Fitting a nanobody to fibronectin binding protein A

The site considered here, on fibronectin binding protein A from Bacillota, posed a problem of mixed chemistry. Aliphatic and aromatic side chains lay among glutamates, glutamines and threonines, so a binder had to cover nonpolar surface while finding partners for any polar groups it took out of water. All structures and outcomes below were computed, and no change in binding was measured.

The target sequence, possibly a single domain of the protein: MILVGKNNKQNDYLTNKLARNQELWFHVKDLPGSHVVIQSTEPDETSIQEAAMIAAYYSKARLSGSVPVDATLVKNVKKPNGSKPGYVIYDNQTTYFTTPDEDTVLKLREA

The starting nanobody, 122 residues long: QVQLQESGGGLVQAGGSLRLSCAAAGRTNIIIYIGWFRQAPGKEREFVGTMLPVLSRTYYADSVKGRFIISRDNAKNTVYLQMNSLKPEDTAVYYCAATLRLSRRPESYQYWGQGTQVTVSS

Folding the sequences together gives this model.
Amino acid sequence: MILVGKNNKQNDYLTNKLARNQELWFHVKDLPGSHVVIQSTEPDETSIQEAAMIAAYYSKARLSGSVPVDATLVKNVKKPNGSKPGYVIYDNQTTYFTTPDEDTVLKLREA
Amino acid sequence: QVQLQESGGGLVQAGGSLRLSCAAAGRTNIIIYIGWFRQAPGKEREFVGTMLPVLSRTYYADSVKGRFIISRDNAKNTVYLQMNSLKPEDTAVYYCAATLRLSRRPESYQYWGQGTQVTVSS
Repeated sequence: MILVGKNNKQNDYLTNKLARNQELWFHVKDLPGSHVVIQSTEPDETSIQEAAMIAAYYSKARLSGSVPVDATLVKNVKKPNGSKPGYVIYDNQTTYFTTPDEDTVLKLREA
Repeated sequence: QVQLQESGGGLVQAGGSLRLSCAAAGRTNIIIYIGWFRQAPGKEREFVGTMLPVLSRTYYADSVKGRFIISRDNAKNTVYLQMNSLKPEDTAVYYCAATLRLSRRPESYQYWGQGTQVTVSS
């Protein structure tokens, strides 16, 4: 299951309360966007591709043809004390390049 | 781009062990899979094993499962191939290879090292 935060409060809850340390977290590089988590410690390649594309779709880079999306384990994502909801810092990321596809995102929401 | 350099090859007796290193340089954070291939004289290059660094997940060819272990030192951008219980059939030039695509198919690997010779004597 792929979870998506749709606003700062949902991003904060998803990343800091719901997600598990060994789950994979996704966010567009250097731009505002949703936090995305795969609820599995053993995601397959299809799930990783889908999560990266979903993060690109729900971001300020939605209309770009090649969107850099960072992925890292939830344990590497930290909320600094006193920061606003949804603000995090992270490290140890791998950067995926993906193209947002609305038709694919809509199909995944129906499933 | 990405540059790869293997080291650690050599001559070893059957039953012995050897550890290969692959140092990655350049834009290493965009590497999706990094792993190992080998080519014996007169044979096609074959897949040995690879790693998905973001999850530290590894995949191996059946011929080496249980004997070869891929690991990494993220601080040094280095991936290792620990080869145990070596057989004469493991004799080959070993190549480090990386891909920027989420595909383990051999043809997806875009960056290659120069290779390091491993010779296993009987």

Numbering ran sequentially along each chain, without an antibody scheme. In the binder's CDR1 loop, N29 hydrogen-bonded to target T95, I30 lay against target F97, I32 against target Y96, and Y33 both touched and hydrogen-bonded to target E45. In CDR2, V54 and L55 together covered target L24, P43, A71 and T94, while R57 reached target E42 and the P43 backbone. In CDR3, L102 rested on the target's helical residues E45, I48 and Q49, and R104 formed a salt bridge with that same glutamate. Each step changed the best binder so far, called the reference, and was compared with it.

In step 1, L52->F in CDR2 made predicted binding much weaker. The leucine had only grazed target I48 and Y96, and with phenylalanine the binder could not be placed reliably. There may have been too little room there for a rigid aromatic ring.

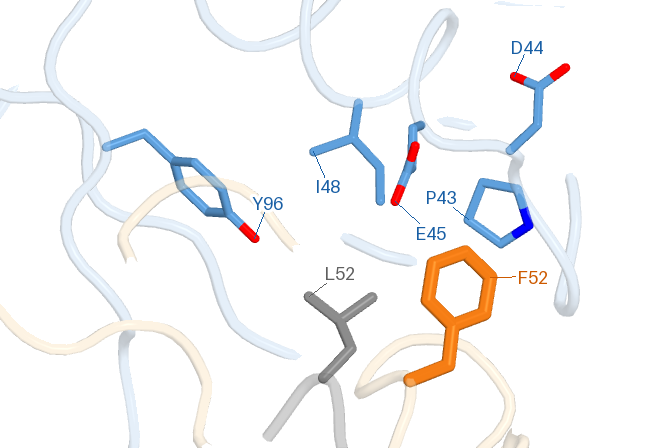
L52->F laid onto the earlier pose near target E45, I48 and Y96, with the old side chain gray, the new one orange and target residues blue. Here and below, any dashes link polar atoms that lie close in one sampled model; the text goes by what most predictions agree on, which may be fewer bonds.

Step 2, L102->I in CDR3, brought a large loss in computed affinity. The leucine had lain against target E45, I48 and Q49, whereas its isomer gave no dependable complex. Isoleucine branches closer to the backbone, which perhaps did not suit the loop in this setting.

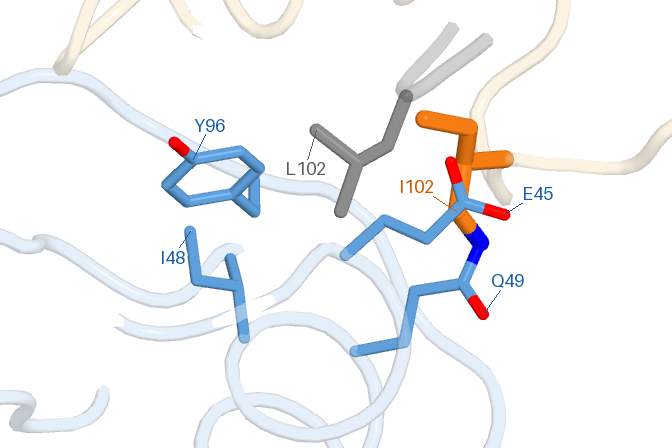
L102->I beside target E45, I48, Q49 and Y96.

Given L55->M in CDR2 and L102->I in step 3, the binder was expected to bind far worse. L55 had covered target L24 and P43, and L102 the target helix, but no trustworthy arrangement emerged for their replacements. Since L102->I had done similar harm alone, this said little about methionine.

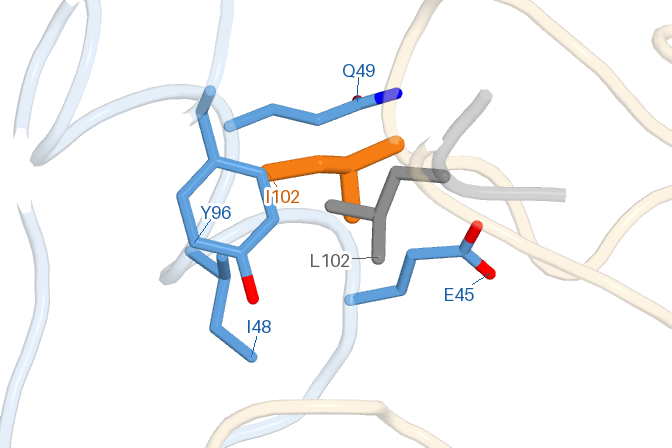
The L102->I change of this pair, with target E45, I48, Q49 and Y96.

When I32->V in CDR1 and L102->I were made in step 4, modelled recognition of the target improved. V32 kept the contact with target Y96. I102 retained the leucine's helix contacts, also reached Y96, and added a backbone hydrogen bond to target Q49. Binder R104 gained packing and a backbone hydrogen bond with target E45, although V54 lost touch with target T94.

Only I32->V separated this variant from that of step 2. As both changed residues touched target Y96, trimming one plausibly made room for the other, though valine was never tested with L102. The pair became the reference.

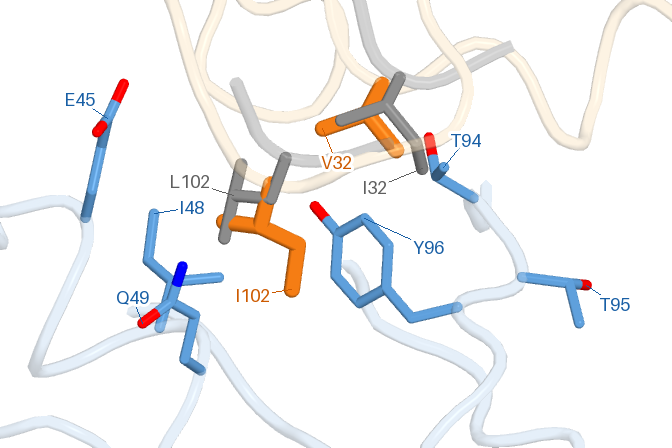
I32->V and L102->I among target E45, I48, Q49 and Y96.

In step 5, L55->M made predicted binding stronger and was kept. Methionine preserved the contacts with target L24 and P43 and extended to L73, so its longer, flexible chain seemed to cover this nonpolar patch more fully. Binder I30 and V54 gained contact with target F97 and T94 respectively, while R57 lost a hydrogen bond to the backbone of target T41.

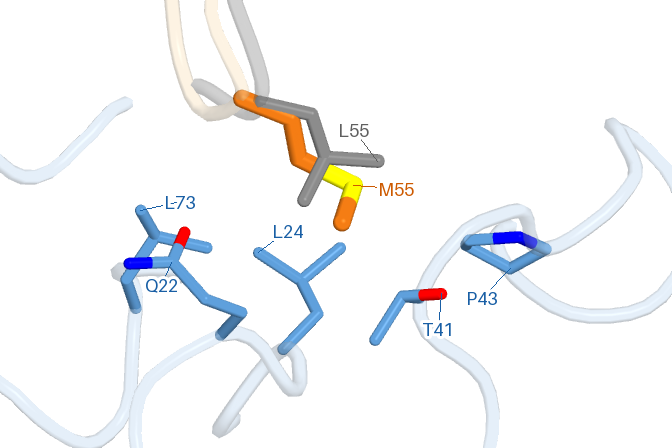
L55->M near target L24, P43 and L73.

Step 6, V32->T, gave a steep drop in computed affinity. Valine had rested on target Y96, and the threonine variant had no reliable bound position. The two side chains are nearly alike in shape, so the likely cost was placing a hydroxyl where a methyl had suited the aromatic neighbor.

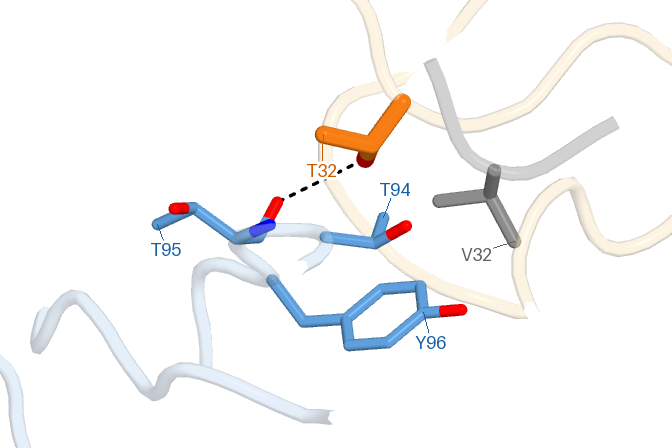
V32->T next to target T94, T95 and Y96.

With Y33->V and I102->V in step 7, the binder was predicted to bind much worse. Y33 had hydrogen-bonded to target E45, and I102 had touched target I48, Q49 and Y96. The changes removed a hydrogen-bond donor and some nonpolar bulk, but no credible complex resulted, and the blame could not be divided.

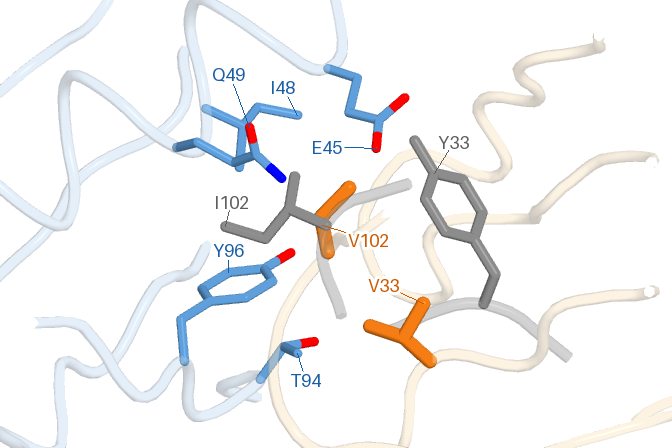
Y33->V and I102->V with target E45, I48, Q49 and Y96.

Once P53->T was made in CDR2 in step 8, modelled recognition improved. Proline had made no lasting contact, whereas threonine hydrogen-bonded to target T94. Giving that polar strand residue a partner probably helped, although releasing proline's hold on the backbone might also have contributed. T53 joined the reference.

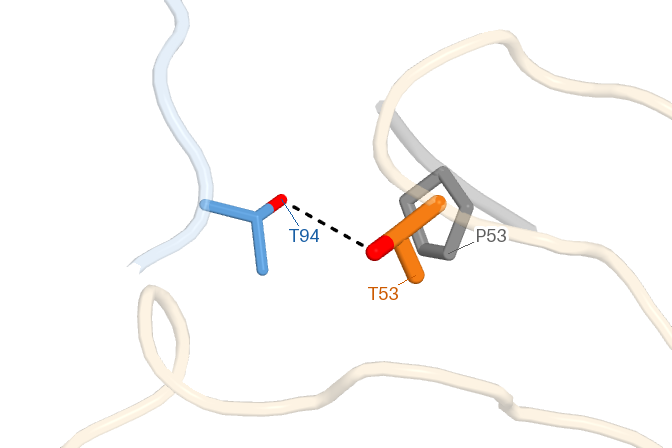
P53->T beside target T94.

In step 9, I102->P made predicted binding far weaker. Isoleucine had bridged the target helix and Y96, with a backbone hydrogen bond to target Q49, and the proline variant could not be positioned with confidence. Proline restricts the backbone and lacks an amide hydrogen, either of which could have disturbed the loop.

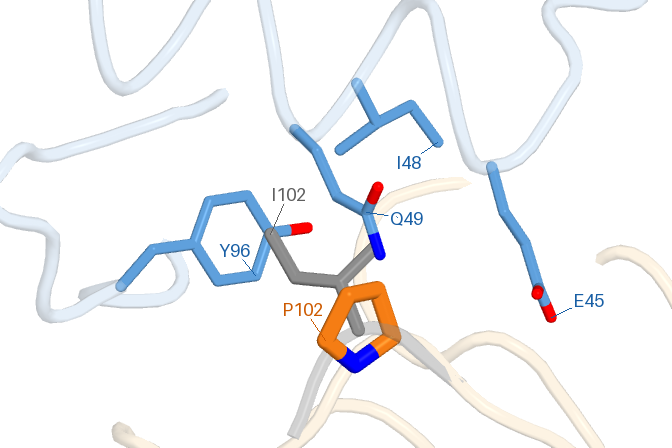
I102->P laid onto the earlier pose, with target E45, I48, Q49 and Y96.

Step 10, R57->V in CDR2, produced a loss in computed affinity. Arginine had lain along target E42 and hydrogen-bonded to the backbone of target P43, while valine made no persistent contact. A short, uncharged side chain apparently could neither reach nor complement this acidic loop, and R57 stayed.

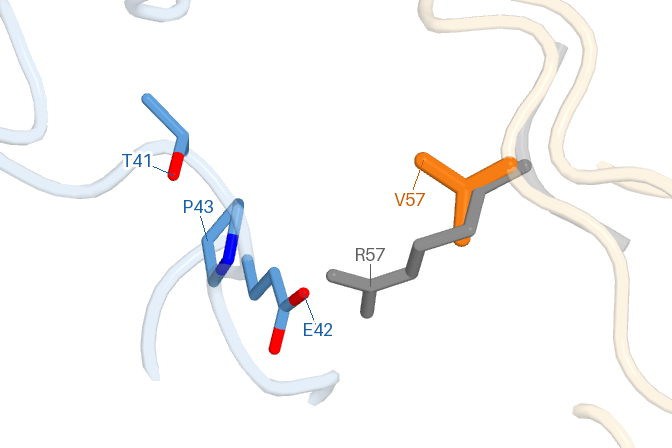
R57->V near target T41, E42 and P43.

Given V32->A and R104->K in step 11, the binder was expected to bind better, and both changes entered the reference. Alanine still touched target Y96, and lysine in CDR3 kept arginine's salt bridge and backbone hydrogen bond with target E45. Binder R57 lost its bond to the backbone of target P43. These contacts did not explain the gain, and neither change could be credited alone.

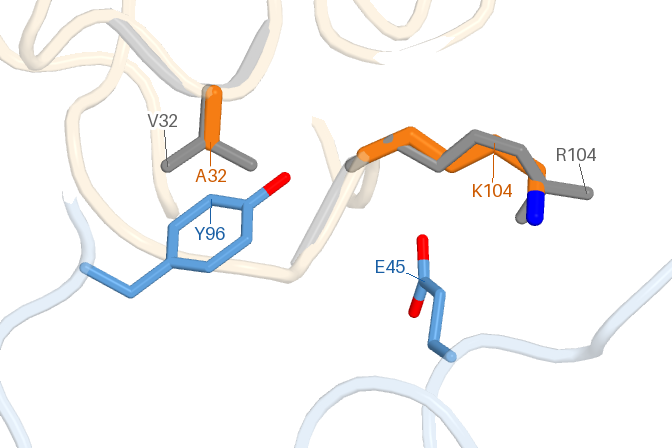
V32->A and R104->K with target Y96 and E45.

When Y33->H was made in step 12, modelled recognition deteriorated sharply. Tyrosine had both pressed against target E45 and hydrogen-bonded to it, but histidine scarcely reached it. The shorter side chain presumably left its donor too far from the carboxylate. An added hydrogen bond from binder N29 to target T95 did not compensate.

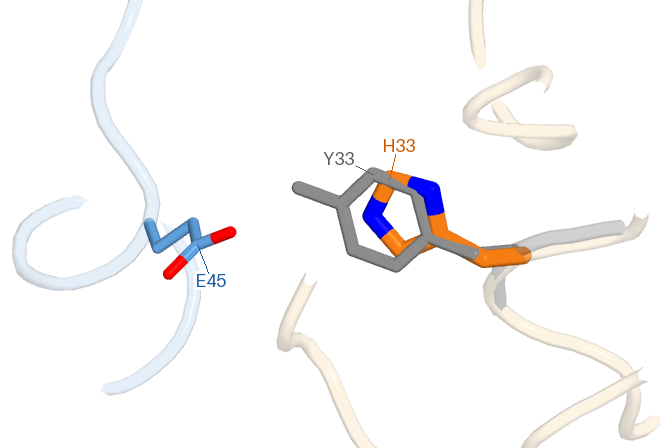
Y33->H beside target E45.

In step 13, V54->I in CDR2 made predicted binding weaker. Isoleucine kept valine's contacts with target L24 and A71 but not with T94. Its neighbors suffered too, as T53 lost its hydrogen bond to target T94 and M55 its contact with target L73. The extra carbon appeared to nudge a closely fitted loop out of place.

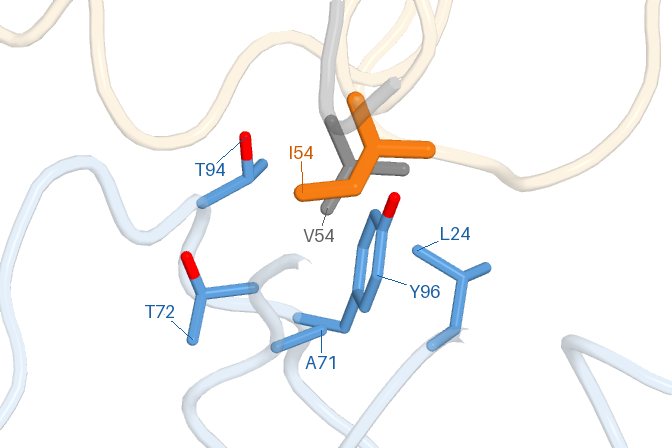
V54->I among target L24, A71, T72, T94 and Y96.

Step 14, Y33->V alone, caused a large loss in computed affinity, and no convincing complex was found. Valine had neither the reach nor the hydroxyl with which tyrosine had engaged target E45. This suggested that the same change could have accounted for step 7, leaving the effect of I102->V unresolved.

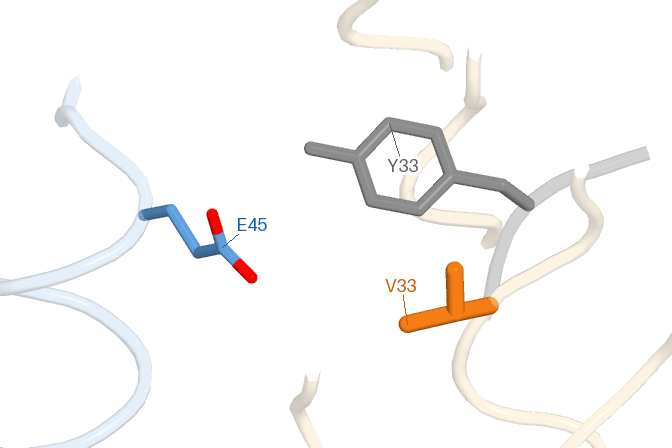
Y33->V beside target E45.

Given I102->P again in step 15, now alongside A32 and K104, the binder was predicted to bind far worse. It moved to a different position, where proline touched target M1 in place of isoleucine's partners E45, I48, Q49 and Y96. In both backgrounds, proline seemed unable to support the original fit.

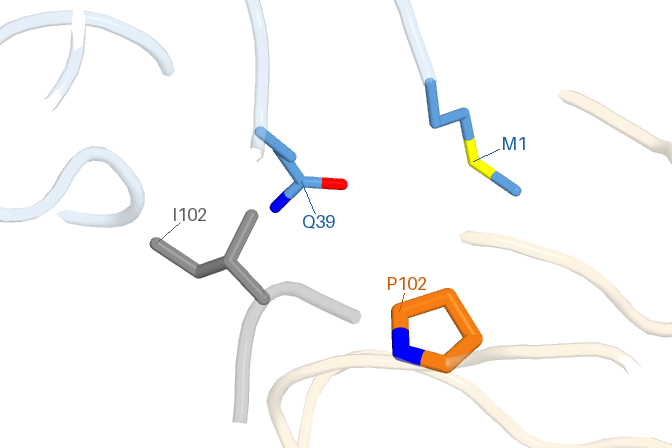
I102->P near target M1 and Q39, with the old binder laid onto the new pose.

When I31->N in CDR1 and I102->A were made in step 16, modelled recognition deteriorated greatly. Binder position 31 only brushed target T94, before and after. Alanine kept the packing and backbone hydrogen bond with target Q49 but lost E45, I48 and Y96. New contacts from binder I30 to target F97 and from L52 to target I48 did not make up the difference. Lost bulk at 102 was the likelier cause, though it was not isolated.

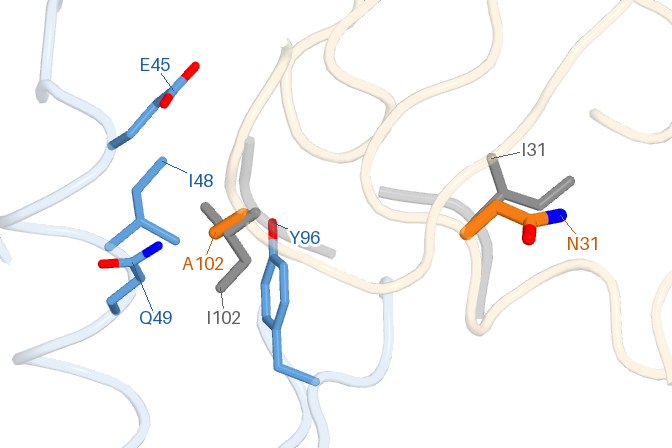
I102->A and I31->N, with target E45, I48, Q49 and Y96.

In step 17, I30->V and Y33->R, both in CDR1, made predicted binding weaker. Binder position 30 stayed in marginal contact with target T94, T95 and F97. Arginine replaced tyrosine's packing and hydrogen bond at target E45 with a salt bridge. Meanwhile M55 lost target L73, R57 lost target E42 while regaining its bond to the P43 backbone, and I102 lost its hydrogen bond to target Q49. Charge pairing may have come at the expense of the wider fit, but the two changes were not separated.

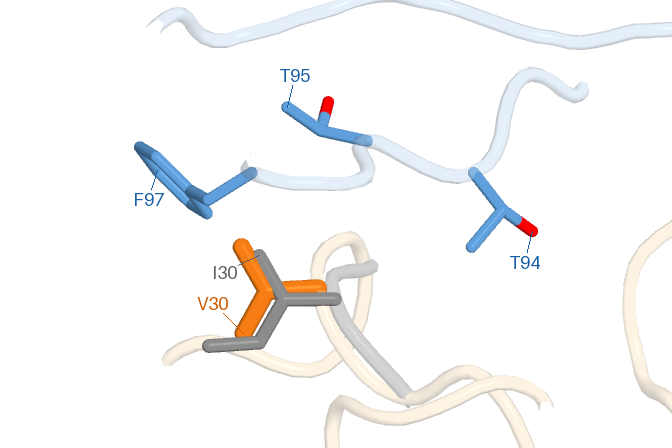
I30->V near target T94, T95 and F97.

Step 18, I30->T with T53->P, led to a large loss in computed affinity. Like isoleucine, T30 merely skimmed target T94, T95 and F97, while the return to proline removed the hydrogen bond to target T94. That agreed with step 8, although a more polar residue at 30 might have added to the cost.

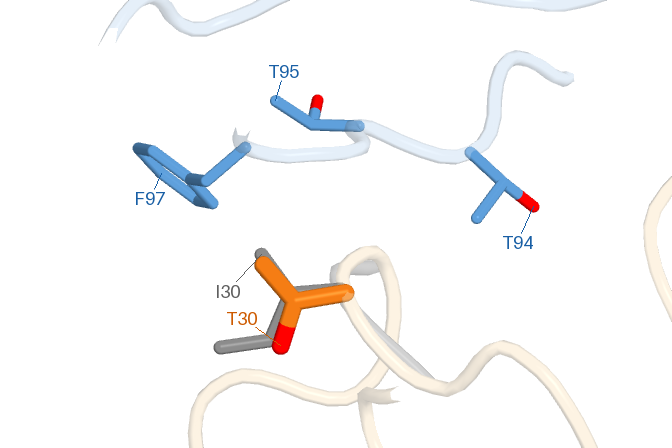
I30->T near target T94, T95 and F97.

The best design was therefore the reference set in step 11. It differed from the start by I32->A, P53->T, L55->M, L102->I and R104->K, had a confidently modelled interface, and was predicted to bind far better than the starting nanobody.

Its sequence: QVQLQESGGGLVQAGGSLRLSCAAAGRTNIIAYIGWFRQAPGKEREFVGTMLTVMSRTYYADSVKGRFIISRDNAKNTVYLQMNSLKPEDTAVYYCAATLRISKRPESYQYWGQGTQVTVSS

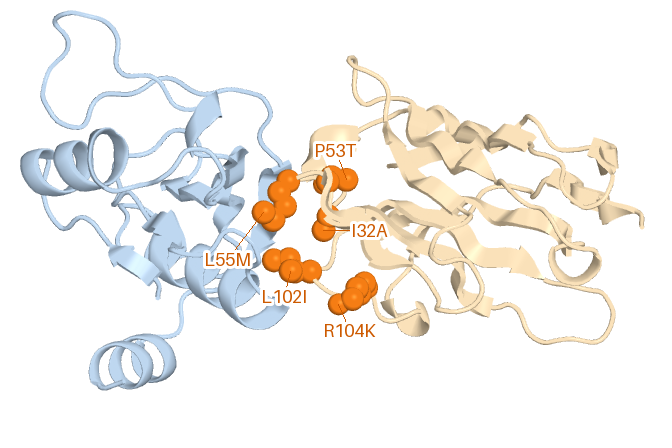
The whole final complex, with the target pale blue, the binder pale orange and the side chains that differ from the start as orange spheres.

At the target helix, the predictions favored tyrosine at binder position 33 and a positive side chain at 104, both engaging target E45. They favored isoleucine at 102, spanning the helix and target Y96, provided that position 32 was small and nonpolar, as valine or alanine. Along the target strands, the preferred design paired the backbone of N29 with target T95, offered T53 as a hydrogen-bonding partner for target T94, and covered target L24, P43, A71 and L73 with a compact V54 and a flexible M55. A long, positive R57 suited the loop around target E42.

The predictions argued against added bulk as phenylalanine at binder position 52 or isoleucine at 54, and against threonine at 32, valine at 57 and proline at 53 or 102. Every variant that replaced Y33 or shortened I102 also fared worse, though some carried a second change. They also favored choosing positions 32 and 102 together, since the same isoleucine at 102 was costly with I32 and part of a predicted gain with V32.